# Substitutions in a minibinder against a DUF1217 protein

The target is a DUF1217 domain-containing protein from Mesorhizobium.

Target sequence: MINTYMSYNLITRDLGKSLDRVEKQPVVQRDTEYYLANITKVKTIDEFVNNPRLFNYAMKAHGLEDMTYAKAFMVKALKEGVTDPDSFANKLIDKRYAEFVKSFNFAAYGEFATTYAAAEHPVIDLYLKVNTPPNGAPSQFHIQESAYYAQNIGNVKSIDDFLHKDNERLLTYALNAIGLDDAIDDPKLIRKMLEGGIDDPKSPANVDENEKWAAFAKTFDFAGLGEAATTYNLSQRPAVDKYLRQALEEDAGAQNEGVRLALYFSRKAGEITNAYQILGDKALGTVVRTLLGLPDAVAQLDIDKQAALIESKINLEDFQDPEKLGKLMQRFTTMWEMNNPTTSPESMLVSLFQPMEFGISMDTMMAIAKMQR

Starting binder sequence: MKLTKKQRASQLDFFAREFRFWLKRRKAYSEEAIREFMEEYGLDSEDLPSEELKRRLKRAFKEVVRRRR

Computed backbone of the complex, before any changes:
Amino acid sequence: MINTYMSYNLITRDLGKSLDRVEKQPVVQRDTEYYLANITKVKTIDEFVNNPRLFNYAMKAHGLEDMTYAKAFMVKALKEGVTDPDSFANKLIDKRYAEFVKSFNFAAYGEFATTYAAAEHPVIDLYLKVNTPPNGAPSQFHIQESAYYAQNIGNVKSIDDFLHKDNERLLTYALNAIGLDDAIDDPKLIRKMLEGGIDDPKSPANVDENEKWAAFAKTFDFAGLGEAATTYNLSQRPAVDKYLRQALEEDAGAQNEGVRLALYFSRKAGEITNAYQILGDKALGTVVRTLLGLPDAVAQLDIDKQAALIESKINLEDFQDPEKLGKLMQRFTTMWEMNNPTTSPESMLVSLFQPMEFGISMDTMMAIAKMQR
Amino acid sequence: MKLTKKQRASQLDFFAREFRFWLKRRKAYSEEAIREFMEEYGLDSEDLPSEELKRRLKRAFKEVVRRRR
Repeated sequence: MINTYMSYNLITRDLGKSLDRVEKQPVVQRDTEYYLANITKVKTIDEFVNNPRLFNYAMKAHGLEDMTYAKAFMVKALKEGVTDPDSFANKLIDKRYAEFVKSFNFAAYGEFATTYAAAEHPVIDLYLKVNTPPNGAPSQFHIQESAYYAQNIGNVKSIDDFLHKDNERLLTYALNAIGLDDAIDDPKLIRKMLEGGIDDPKSPANVDENEKWAAFAKTFDFAGLGEAATTYNLSQRPAVDKYLRQALEEDAGAQNEGVRLALYFSRKAGEITNAYQILGDKALGTVVRTLLGLPDAVAQLDIDKQAALIESKINLEDFQDPEKLGKLMQRFTTMWEMNNPTTSPESMLVSLFQPMEFGISMDTMMAIAKMQR
Repeated sequence: MKLTKKQRASQLDFFAREFRFWLKRRKAYSEEAIREFMEEYGLDSEDLPSEELKRRLKRAFKEVVRRRR
């Protein structure tokens, strides 16, 4: 018998490999390819919510499949955005909606919501600001250079590309926008600053006296984002990565709900700062109640009493510590197993990780597994 | 396209959870609370099962009032 902890540990000991297997499933691969090919064509909220192949994929990526038909609710969230802390999405206790709106941020970026990139749009804005006289208009030269930049910067996929002589026009534009014009003559310095990235506080860009280097390395984050540095948008590859994780969690949950809950909690743990976030999320609440050995009747208590109980018995800062989180997930899966003795999860795990050549849907695999009971 | 029974129950549970927190934030323990919540959150649209939602919110309201005793 493979218990809940062993199943969880099997998946998480090499999460990248587990996600790669999910991505290779024929239905998942087909839907992912369609999504990536088409999401950048969506220019309005109405186009988005009325395109079921794109909208349903995006909603599943954020665990919101059950809300795809609540279009007026989702449109309100998307229209109000997340910039205002009092916006509709930000007022919801369930933070998945704010994360969804942030990923499809039509409120902030309009027609560029699915194409907005730090290496493109703010650079163009800054270039025009620097090169337009007060109360004037940009010259035709600067308009033409901005159009060229917009059209071509997304093709720059590495530091080597950026420094290549064929891309000198793009590099010159970017350096001017950020105020580093003189650096065009020092490609070794530019390479040093970009290779070090922005994540390490001791990187060359971060420690340099000229703060413009940190801004430049953050804008063109090849060190952190690789080939996606100039096109990075939360609605593109990052949304696909969320979708793949959701698919992995659903496949695991079809065999053992405790494994799904553990994977979900471990993914959300770093975002938890108070007990009300746990109580506002059914899955997080289930994990914490199980961890604490609390009977279901605790959910009958006033919400403030429930929050106080959680905070008295659990140090929420432990969720930020990978070692402590690992021990908590071991305890959760053990207690889940005691409360919910599994049937053999091997039959479901074989179904989840079996290569599929025929495009058999995940729903079909689940139906077959149910019939085998 | 229609929601399954399970998906509909999940949707109603979500709104009930948000309503419980809204009640606490507003301290709005009156019979008008359900109408106010539904208007503020745009839940009176044809996209949602409005009567089923109202019944679910009424149950949540009663539970909140009872638990405050």

Every structure and every effect on binding described here is a computational prediction, not a measurement.

## 1. Positions 6 and 24

Do K to R at position 6 and K to N at position 24 together strengthen the binder's hold on the target?

Yes, predicted binding strengthens, and this variant becomes the running best. Both positions lie in the binder's first helix. K6 has no lasting target contact, while R6 just grazes target D66. K24 rests against target D304 and forms a salt bridge with it; the shorter, neutral N24 hydrogen-bonds to D304 and leans on target I303.

Binder K27 now forms the salt bridge to D304, and binder D47 gains contacts with target A70 and the K71 backbone. This round alone cannot assign the gain to either substitution.

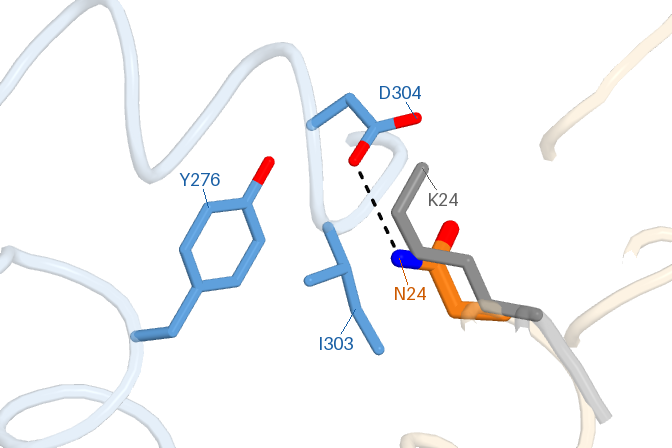
K to N at binder position 24 beside target Y276, I303 and D304, with the old side chain gray, the new one orange and target residues blue. Each close-up shows one of several predicted models, with close polar atoms joined by dashes; the text counts only contacts that most of the models share.

## 2. Position 27

With K to Y at position 27, does binding to the target drop?

Yes, predicted binding drops sharply, so K27 stays. This binder loop lysine pairs with the negatively charged target D304, and uncharged tyrosine cannot form that salt bridge. The missing charge may contribute, but the variant cannot be placed reliably on the target, so its contacts are unknown.

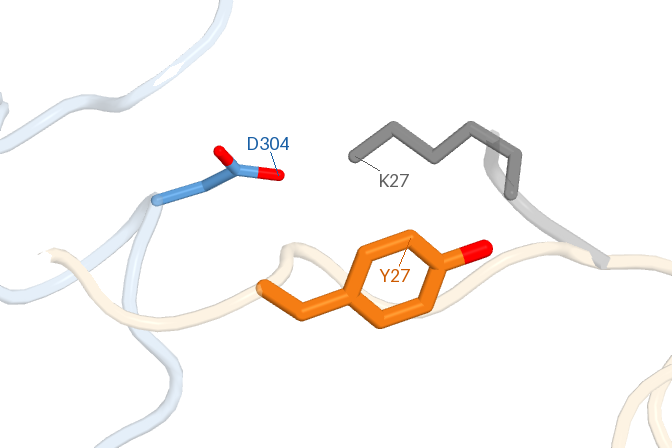
K to Y at binder position 27 near target D304, with the variant laid onto the earlier design's pose.

## 3. Position 67

Does the variant with R to A at position 67 retain less affinity than the running best?

No, it is predicted to hold more, and A67 is carried forward. In the binder's third helix, R67 lies against target Q300 and L301 and hydrogen-bonds to the backbone of target A299 and Q300. Alanine only brushes target Q300, L301 and D302.

The design improves despite losing hydrogen bonds, so the contacts alone do not explain the result. Perhaps fitting a large side chain here costs more than its interactions repay.

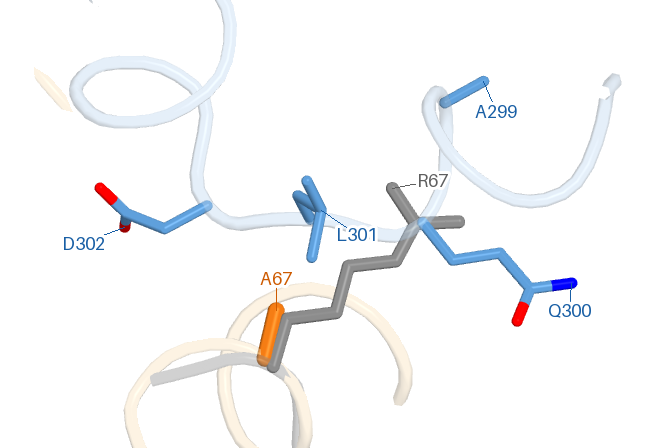
R to A at binder position 67, with target A299, Q300, L301 and D302.

## 4. Positions 14 and 47

Are F to M at position 14 and D to V at position 47 a gain-of-affinity pair?

No, they reduce predicted affinity, and neither is kept. In the binder's first helix, the F14 ring sits among target M67, F73, D94 and Y97, whereas methionine reaches only F73. In a binder loop, D47 touches target A70 and hydrogen-bonds to the backbone of target K71 and A72. Valine's nonpolar side chain cannot make those bonds and meets F73 instead.

Binder S10, F15 and F21 also lose their packing against target D66, M67 and Y276, respectively. Losing the ring, the hydrogen bonds or both could explain the decline.

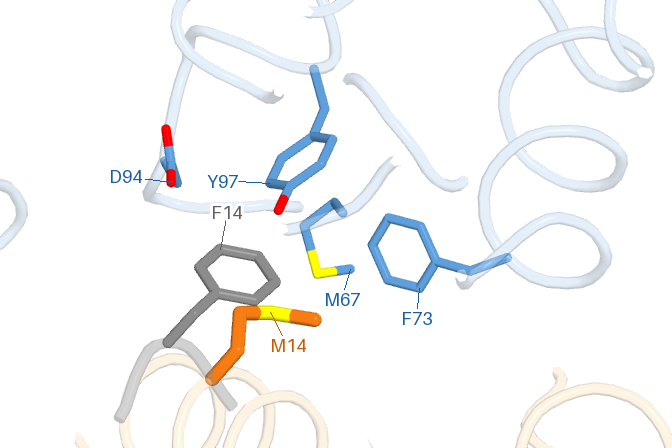
F to M at binder position 14, with target M67, F73, D94 and Y97.

## 5. Position 21

Is the version with F to L at position 21 a better binder than the running best?

No, it is predicted to be a far poorer binder, and F21 remains. From the binder's first helix, F21 nestles among target I93, Y276, L279, G280 and I303, which come from distant parts of the target's sequence. The leucine variant has no dependable modelled placement. Since leucine is also hydrophobic, the site probably needs the size or flat shape of the ring.

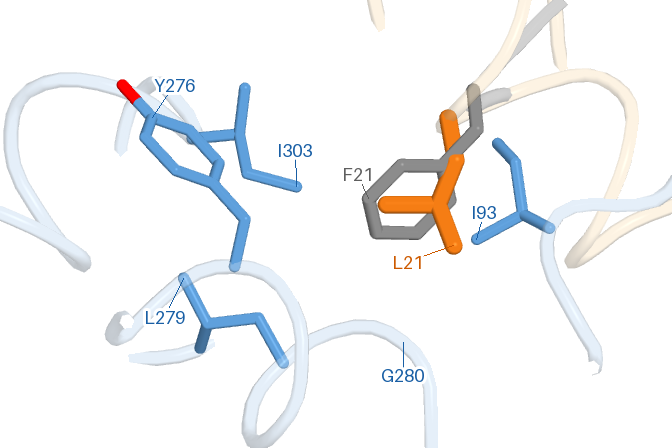
F to L at binder position 21, with target I93, Y276, L279, G280 and I303.

## 6. Position 23

Does L to P at position 23 strengthen the binder's grip?

No, computed binding gets much weaker, and L23 is kept. Binder L23 makes no persistent target contact, but it lies within the first helix, between F21 and N24. Proline lacks the backbone hydrogen needed for helical hydrogen bonding, so it plausibly distorts the segment presenting those residues. How the variant would sit on the target is uncertain.

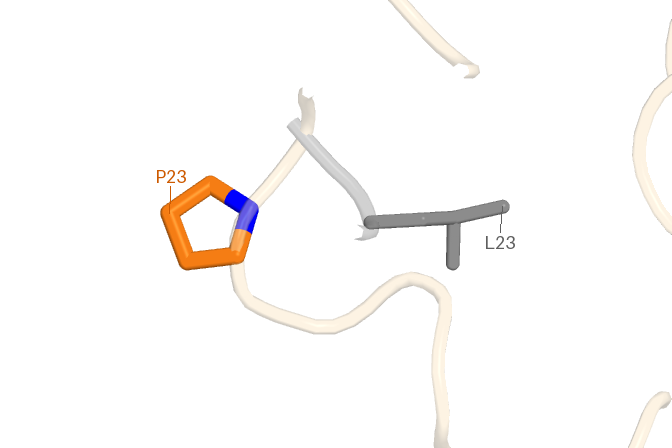
L to P at binder position 23, laid onto the earlier design's pose, with no target residue close enough to draw.

## 7. Position 45

Consider S to N at position 45: does binding drop?

No, predicted binding climbs, and N45 joins the running best. In this binder loop, serine only skims target A72, while the larger asparagine settles against it. Nearby, binder D47 gains close contact with target K71. The extra reach may seat the loop more snugly while keeping the position polar.

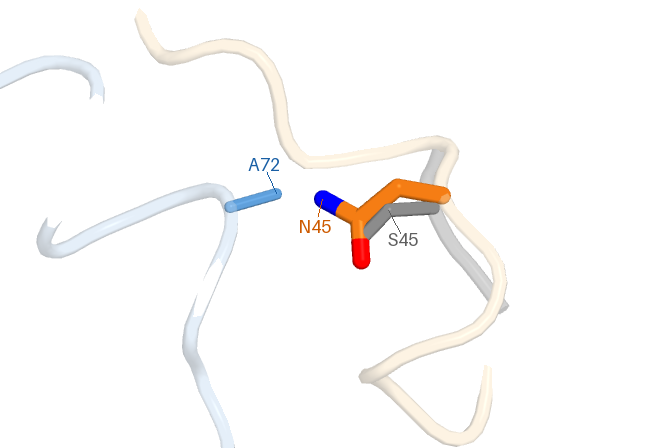
S to N at binder position 45, with target A72.

## 8. Position 48

Does L to V at position 48 leave the binder with less affinity than the running best?

Yes, it is expected to retain less, so L48 stays. This binder loop leucine rests on target A70, whereas valine maintains no target contact. Binder N45 also loses its contact with target A72. Valine, one carbon smaller, probably cannot reach far enough to hold the loop in place.

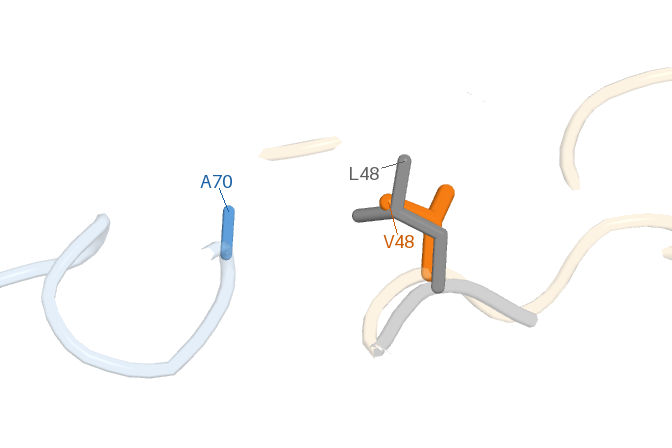
L to V at binder position 48, with target A70.

## 9. Positions 67 and 68

Do A to I at position 67 and R to K at position 68 bring a gain in affinity?

No, they greatly reduce predicted affinity, and both are dropped. In the binder's third helix, I67 presses against target Q300, L301 and D302, which alanine touches only lightly. K68 keeps the salt bridge that R68 makes with target D302. Elsewhere, binder D47 loses its packing against target K71.

These contacts do not readily explain so large a fall. Crowding at position 67 would agree with round 3, but the effect of the lysine cannot be separated out.

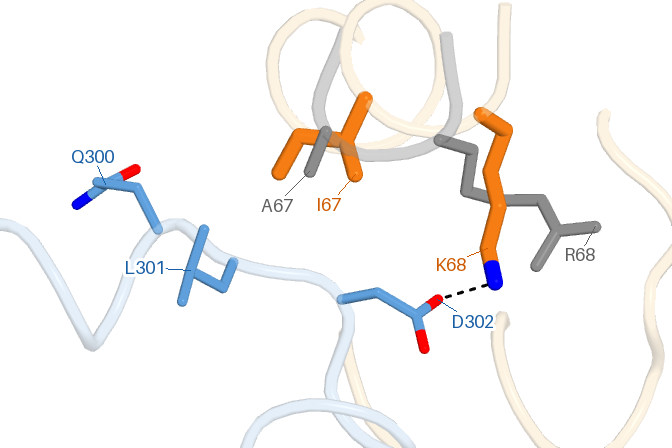
A to I at binder position 67 and R to K at position 68, with target Q300, L301 and D302.

## 10. Positions 24 and 41

With N to W at position 24 and Y to W at position 41, is this a better binder than the running best?

No, it is modelled as a poorer binder, so N24 and Y41 remain. Binder W24, like asparagine, touches target I303 and hydrogen-bonds to target D304, and it adds packing against Y276 and D304. In the binder's second helix, W41 meets target F88 and L92, as tyrosine does. Binder D13 gains a salt bridge with target K282.

The added contacts leave the decline unexplained. Either bulky ring might fit awkwardly, but neither is tested alone.

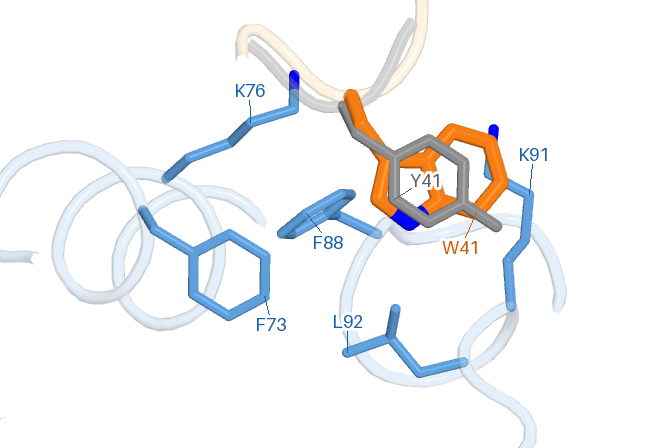
Y to W at binder position 41, with target F73, K76, F88, K91 and L92.

## 11. Position 24

Does N to K at position 24 tighten the binder's hold?

No, predicted binding gets far weaker, and N24 stays. Restoring the starting lysine trades asparagine's contact with target I303 and hydrogen bond to target D304 for packing against target Y276 and D304 and a salt bridge to D304. Meanwhile, binder K27 loses its own bridge to that aspartate.

This isolates one substitution from round 1 and supports a real contribution from N24 to the prediction. The two lysines may compete for one negative charge, while a neutral asparagine can share it with K27.

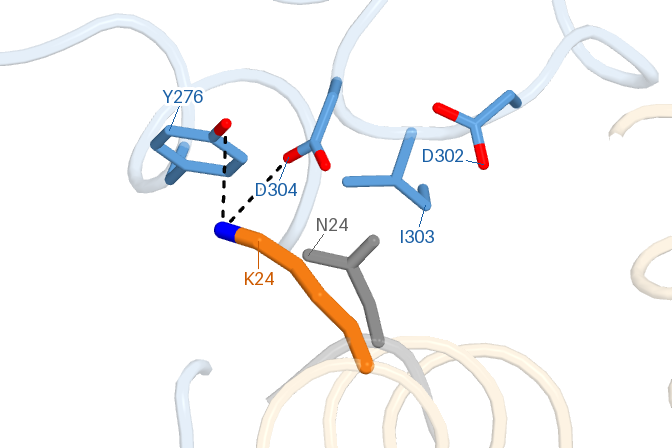
N to K at binder position 24, with target Y276, D302, I303 and D304.

## 12. Position 11

Take Q to M at position 11: does binding fall?

No, computed binding holds about steady, and the running best keeps Q11. In the binder's first helix, glutamine lies against target M67. Methionine meets target Y69 instead, and binder Q7 also gains contact with Y69. The exchange appears to be roughly even.

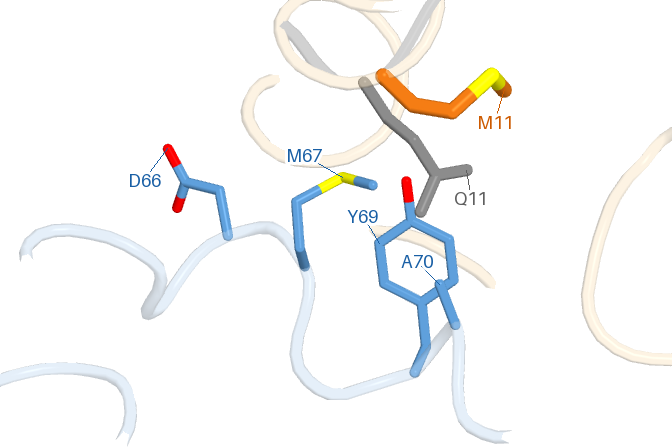
Q to M at binder position 11, with target D66, M67, Y69 and A70.

## 13. Position 6

Does the variant with R to K at position 6 retain less affinity than the running best?

No, it is predicted to retain about the same, and R6 stays. In the running best, this first-helix arginine forms a salt bridge with target D66. Lysine has no stable target contact, although binder L3 gains contact with D66 and binder A67 with target L301.

Either the bridge adds little or the new contacts offset its loss. Together with round 11, this suggests that position 24 accounts for most of the gain in round 1.

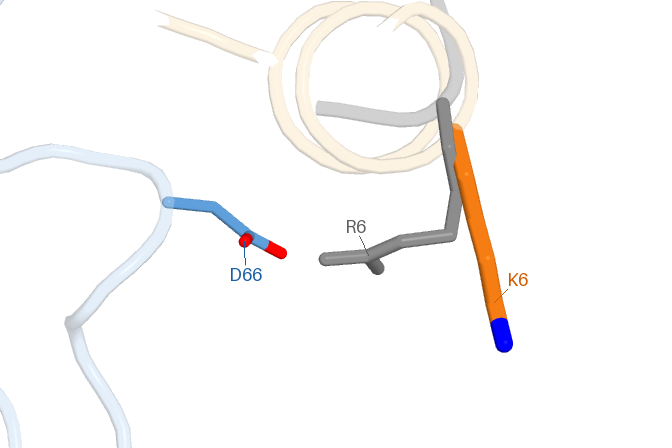
R to K at binder position 6, with target D66.

## The resulting design

The overall best is the design from round 7: MKLTKRQRASQLDFFAREFRFWLNRRKAYSEEAIREFMEEYGLDNEDLPSEELKRRLKRAFKEVVRARR

It carries K to R at position 6, K to N at position 24, S to N at position 45 and R to A at position 67. It is predicted to bind far better than the starting design, and its interface is modelled with confidence.

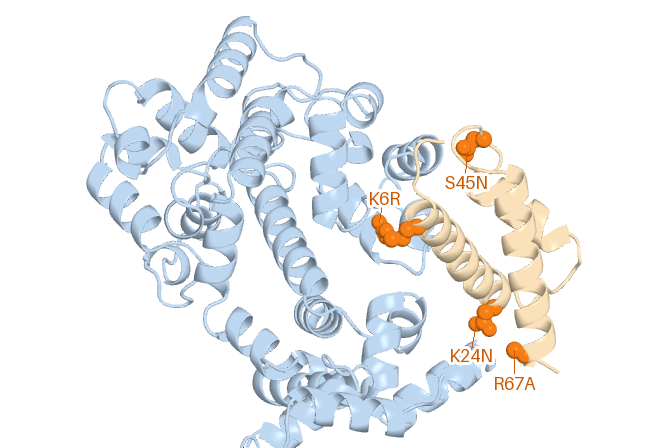
The whole final complex, with the target pale blue, the binder pale orange and the side chains that differ from the start as orange spheres.

## What does this target want from a binder?

The predictions favor aromatic anchors on an unbroken first helix. Binder F21 sits among target I93, Y276, L279, G280 and I303, and binder F14 among target M67, F73, D94 and Y97. The evidence is firmer for F21, since F14 is changed only as part of a pair.

Around target D304, they favor a compact, neutral hydrogen-bonding residue at binder position 24 and a positive lysine at 27. Along target A70 to A72, they favor a binder loop with asparagine at 45, leucine's reach at 48 and probably aspartate at 47 to accept backbone hydrogen bonds. Near target Q300, small alanine fares best of the residues tried at binder position 67. Positions 6 and 11 tolerate the alternatives tried.

Other modelled contacts are never tested individually: binder E18 with the backbone of target I93 and D94, binder E40 with target K91, binder Y41 with target F88 and L92, and binder R68 with target D302.

The predictions argue against leucine at binder position 21, proline at 23, lysine at 24, tyrosine at 27, valine at 48 and probably bulk at 67. They also caution against judging a design by added contacts, since larger side chains can touch more of this target while predicted binding worsens.